# A minibinder interface with a Chitinophaga metal-dependent hydrolase

Target sequence: MIKPFISLLLLCAGAYTASAGNRDTLRIMTYNIHHCNPPTKSKSGEIEVEAIARVINAQKPDLVALQEVDVRTGRAGGVDQAAMLASQTGMQVYFAKAIDHDGGDYGVAILSRLPLSDMQTIHLPETANPGSEDRVIAIAKVTLRGGKNIIFASTHLDVSNAAVRDEQATEINKIAAGNKLPFILAGDLNCKPESASYQILLQRFTPSCTDCAFTIPVNHPNRVIDHILWTNAKRFRAATSKVINEPYPSDHLPVVAEVLIR

Starting minibinder sequence: MADEYRRLLRRLLEENPDLAEIFDVDVDAMVDDDVQNLYNFLSVALAEGDAGDPEYQAMYRDRLMDRIRDRARQRRR

Here is the predicted structure of the unmutated complex.
């Protein structure tokens, strides 16, 4: 029978996880991809989806939270960037639309090598400033290699209005509290660790790092606004957390965390 | 207050021809929230002067201008 040899012998040679006892390891990435327009190509508007995919593939993540994803916008040449990234990384994708932009859709996405289910898009509040850009959180259930389930989320919080961002952080805490599963939040939260919005999240979430490296601007990074956090700190421990020095494909640097799940 | 922000933005761009060239907007075609957002962005950038962070300002400008131009086109339709 072919199945036992494929699953036991061939896959073990190519896959390494921390599997002593009851541990699973996840590599989690968050990346604001700036609709795949490199900052050195801002004037031309040139789109380079493959440059983003190359960074993702080099990191070999299990889960990716993407922000600033264009689906069939004029500025992206009618390309579905979520589908194209899924193809070029060999990952499943869920796109969550936030707004119409340039004849197409703009929002956030999840990429995964692990089974996704119960995907949903939740609109975040903007009561403090109704003129703020509409924001969403993409949420999915992820089935880990050991059969355990978690929630993974990608979001992009308000950029200019701290009161709106505080509302959005509060809503994310409520969403996480409504889930019994461990919840991993990743995204461009547009807030520094010392901000009120970040401190609101810490009421329920544990960050992947405490002296986090900076994610923007890419050539002279001086602040961190891209974050990975999780609930249920007894079940999750960061093994590593780093910012990837890839300043060309986007004007944000990606964050990668390796997480032990018990 | 939208009419006041629109007058303030027009005056700001008239008084700063280098900014008017860089941003190249039709203030009358812009939606009201974008007029206020652009005025506030430019006022802060002028006040910061040499103390500002131009790479960070370019990131915010890039995104703000894409929205301004797209919404202005939709408003005219």

The target was a Chitinophaga metal-dependent hydrolase of the endonuclease/exonuclease/phosphatase family. The site consisted mostly of loops. On the target side, it combined a nonpolar patch (I216, P217) with histidines (H34, H101, H252), acidic residues (E68, D102, E133, D251) and arginines (R75, R223). The 77-residue starting binder engaged it mainly through helix 4.

All structures and effects on binding described here came from computation, not experiment. Each step was made on the running best and compared with it.

## Helix 4 and the central site

Step 1 introduced M59A. Binder M59 had rested against target I216, P217, D251 and H252. The predicted outcome was a large decline in binding, and the variant could not be placed reliably on the target. Alanine was presumably too short to fill the space occupied by the long, flexible methionine.

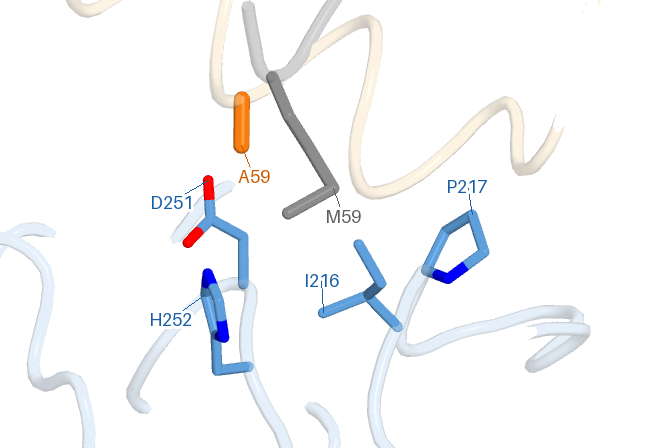
M59A overlaid on the earlier pose, with the old side chain in gray, the new one in orange, and target I216, P217, D251 and H252 in blue. Only one of the repeated predictions is pictured each time, with dashes for its possible hydrogen bonds; only those that persist from model to model count as bonds in the text.

Step 2 combined E55Y/D70H. Binder E55 had contacted target P217 and hydrogen-bonded to N219, while binder D70 had lain against target H101 and D102, bonding to the backbone of the latter despite their like charges. The pair was predicted to impair binding severely. Y55 retained only the contact with target P217, and H70 merely grazed target D102. Elsewhere, binder N37 gained hydrogen bonds to target N129 and G131, but binder D53 and M59 lost their links to target N222 and P217, respectively. The lost hydrogen bonds may have outweighed any relief of charge repulsion, although neither mutation was tested alone.

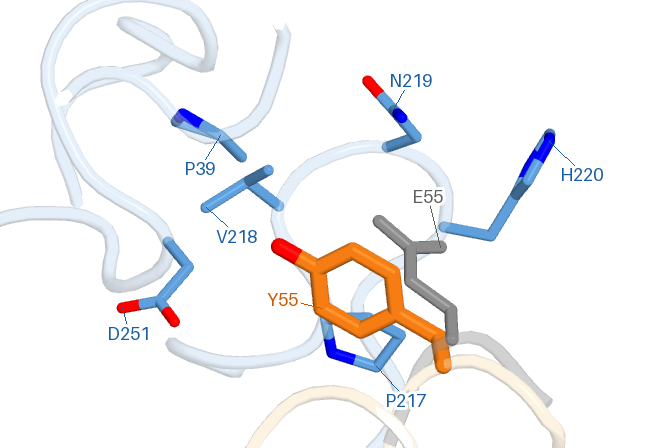
E55Y with nearby target residues, including P217, V218, N219 and H220.

Step 3 tested R63Q. Binder R63 had packed against target H34 and E68 and formed salt bridges with E68 and D251. Compared with the running best, the variant was predicted to have greatly reduced affinity. No dependable binding geometry emerged. Glutamine, being shorter and neutral, probably could not hold the two target carboxylates.

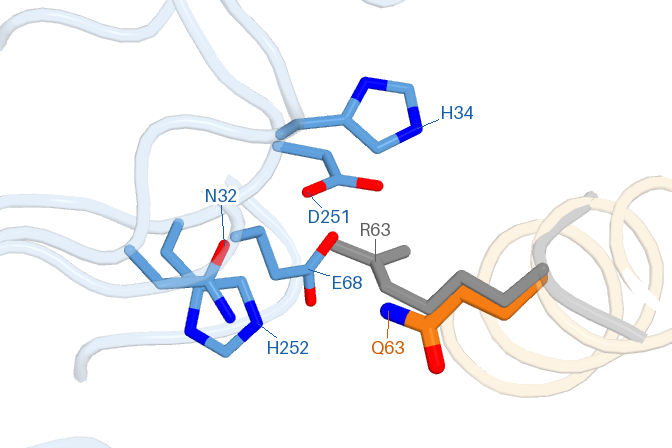
R63Q superimposed on the earlier pose, near target H34, E68, D251 and H252.

Step 4 replaced the same salt-bridging arginine through R63L. The computed effect on binding was strongly unfavorable, and the position of the binder was again uncertain. Since neither a polar nor a hydrophobic neutral residue could substitute, the position appeared to need the charge and reach of arginine.

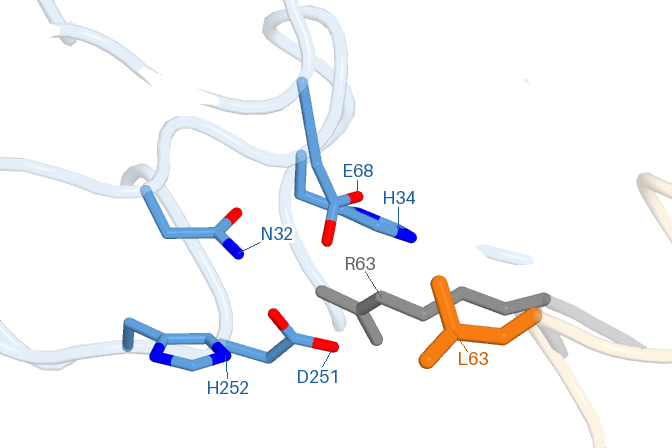
R63L superimposed on the earlier pose, near target H34, E68, D251 and H252.

Step 5 combined E55L/R67S. Binder E55 had engaged target P217 and N219. Binder R67, though close to the like-charged target R75, had packed against target I99, H101 and Y106, hydrogen-bonded to the last two, and paired with target E133. The calculation placed the variant far below the running best and gave no trustworthy arrangement of the complex. The leucine side chain cannot hydrogen-bond and serine lacks the length and charge of arginine, so either mutation, or both, could have been responsible.

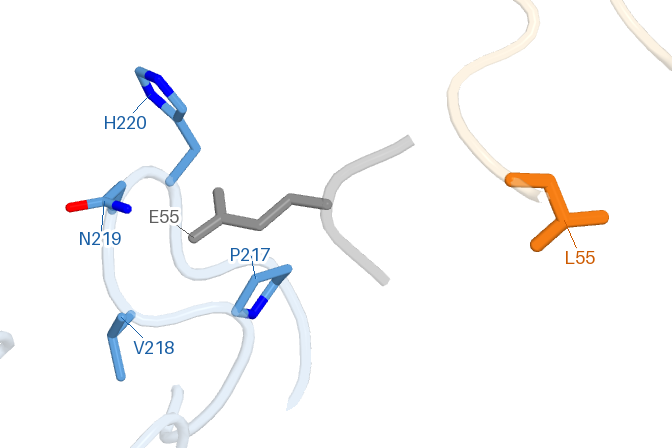
E55L overlaid on the earlier pose, beside target P217, V218, N219 and H220.

Step 6 introduced Y56I, where the binder tyrosine had leaned on target I216 and R223. The modelled outcome was a decline in binding. I56 still touched target R223 but met P217 in place of I216, and the distant salt bridge from binder R73 to target D102 disappeared. A broad aromatic ring probably covered this surface better than a short, branched side chain.

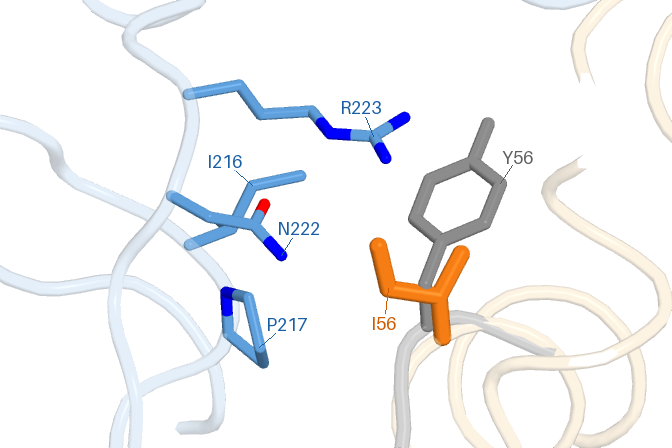
Y56I with target I216, P217, N222 and R223.

Step 7 combined M59Y/D70E. Binder M59 had sat among target I216, P217, D251 and H252, and binder D70 beside target H101 and D102. The pair was expected to weaken binding greatly, and its contacts could not be assigned with confidence. Together with M59A, this suggested a space that suited methionine better than either a small residue or a rigid ring, although D70E may also have contributed.

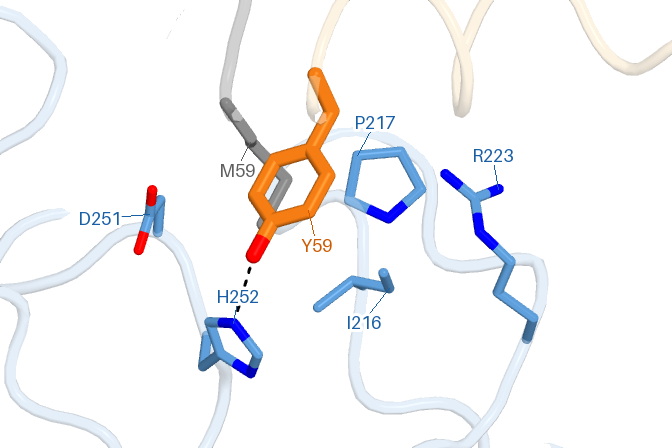
M59Y with target I216, P217, R223, D251 and H252.

## Helices 3 and 4 and the surrounding target surface

Step 8 tested L64F, at a helix 4 position that had made no consistent contact with the target. The mutation was predicted to enhance affinity and was carried forward. F64 only brushed target V159 and S160. However, binder F41 now packed against target V159, and binder N37 hydrogen-bonded to target N129 and the G131 backbone, while binder D62 lost its bond to target H34. The larger ring may have acted indirectly, by settling helix 3 against the target.

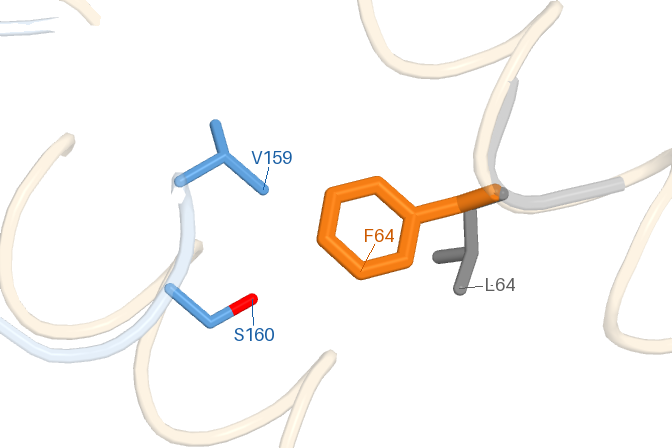
L64F with target V159 and S160.

Step 9 introduced V44E in helix 3, where the valine had lacked a stable partner on the target. The computed effect on binding was favorable, and L64F/V44E became the running best. E44 formed a salt bridge with target R165. In addition, binder D50 paired with target K192 and contacted R223, and binder N37 met target S160. Charge complementarity with this basic stretch of the target was the likely explanation.

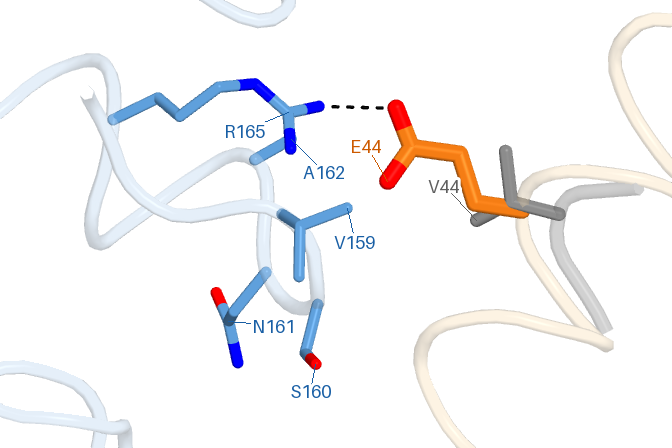
V44E with target V159, S160, N161, A162 and R165.

Step 10 repeated M59A in the new background, again shortening the side chain that had contacted target I216, P217, D251 and H252. Predicted binding fell far below that of the running best, with no reliable placement of the binder. The added helix 3 contacts apparently could not compensate for the missing methionine.

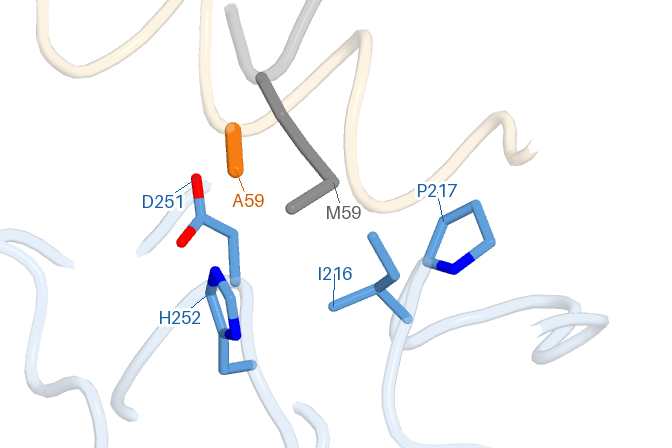
M59A overlaid on the earlier design's pose, with target I216, P217, D251 and H252.

Step 11 introduced Q36R, where the binder glutamine had hydrogen-bonded to target N129. The predicted outcome was essentially no change in binding, and the mutation was not retained. R36 also bonded to target N129, suggesting that either long polar side chain could serve.

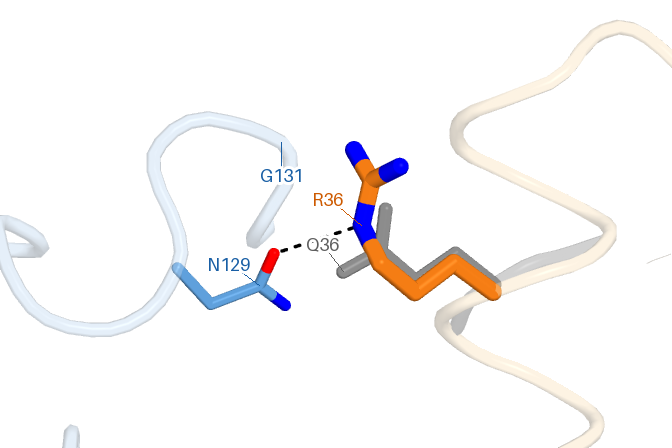
Q36R with target N129 and G131.

Step 12 tested E48P near the end of helix 3, where the glutamate had made only glancing contact with target K192. The mutation was predicted to impair binding severely, and no well-defined complex was obtained. So slight a contact could hardly explain the result. Proline lacks a backbone amide hydrogen and may have distorted the helix and the following loop, which carried binder D50 and D53. Loss of the negative charge may have added to the cost.

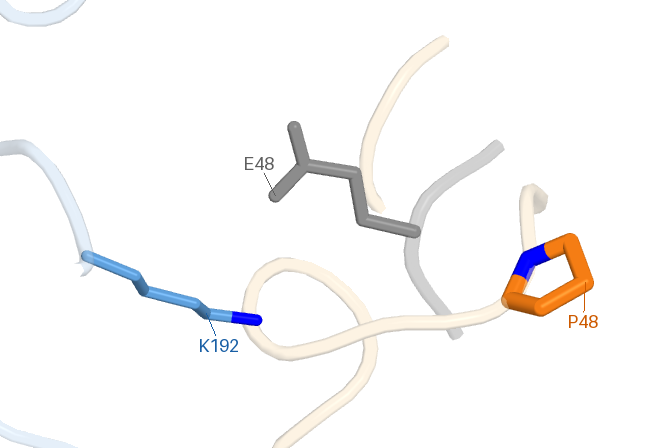
E48P superimposed on the earlier pose, beside target K192.

## The interface margins and nearby positions

Step 13 introduced Y60M in helix 4. Binder Y60 had packed against target V159 and, in the running best, hydrogen-bonded to target N190. The mutation was predicted to leave affinity about the same and was not kept. M60 lacked the hydrogen bond and scarcely reached target V159, and binder R63 lost its packing against target E68. The contacts of the tyrosine therefore seemed to contribute little.

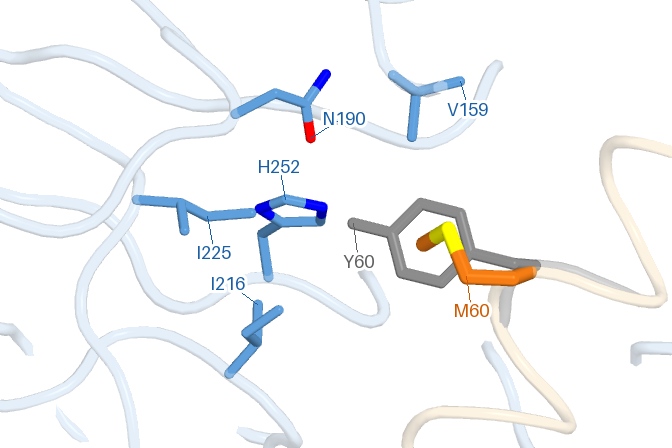
Y60M with target V159, N190, I216, I225 and H252.

Step 14 tested V31D in a binder loop, where the valine had no persistent contact with the target. The computed effect on binding was negligible, and the running best was unchanged. D31 likewise found no partner, probably because it lay too far from the target for its charge to matter.

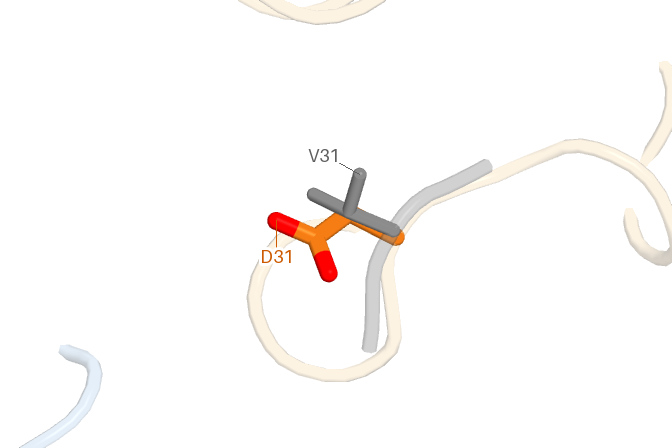
V31D, with no target residue near enough to be shown.

Step 15 combined Q36R/Q57M. Binder Q36 had hydrogen-bonded to target N129, whereas binder Q57, in helix 4, had made no lasting contact. The prediction placed the pair above the running best, and both mutations were kept. R36 maintained the bond to target N129, and M57 made no regular contact. Binder F41 gained contact with target S160 as binder N37 lost it, and binder Y60 lost its bond to target N190. Because Q36R alone had been neutral in the same background, the gain appeared to depend on Q57M, by itself or together with R36. The contacts did not explain why.

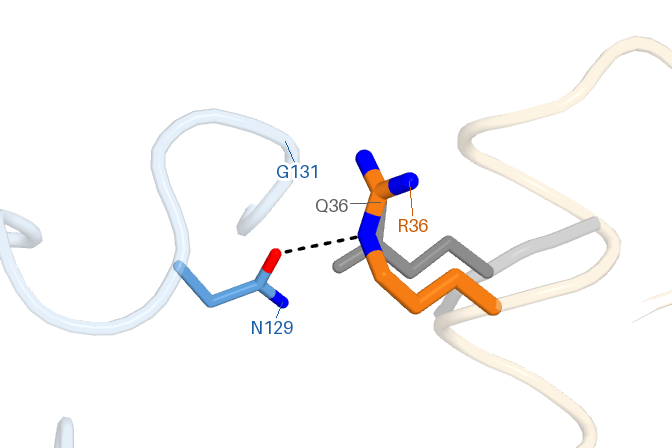
Q36R, one of the paired mutations, with target N129 and G131.

## The whole interface

The best design overall carried Q36R/V44E/Q57M/L64F and was predicted to bind far better than the starting design. Its interface was modelled with confidence and included salt bridges from binder E48 to target K192 and from binder D50 to target K192 and R223.

Final minibinder sequence: MADEYRRLLRRLLEENPDLAEIFDVDVDAMVDDDVRNLYNFLSEALAEGDAGDPEYMAMYRDRFMDRIRDRARQRRR

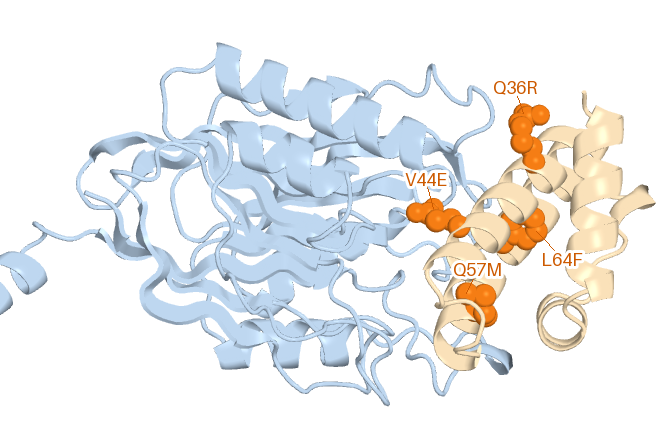
The final complex, with the target in pale blue, the binder in pale orange, and side chains that differ from the start as orange spheres.

The predictions favored a binder anchored through helix 4, with a flexible, nonpolar methionine at position 59 against target I216 and P217, and an arginine at 63 bridging target E68 and D251. At binder position 56, aromatic tyrosine was preferred to isoleucine. They also supported keeping the hydrogen-bonding binder residues E55, R67 and D70, although these were changed only in paired mutations.

Beyond this anchor, the predictions favored an acidic residue at binder position 44 opposite target R165, phenylalanine at 64 near target V159, and methionine at 57, tested only alongside R36. Binder positions 31, 36 and 60 tolerated the single mutations tried. The models argued against shortening binder M59, removing the charge of R63 or placing proline at 48, and less directly against a bulky ring at 59.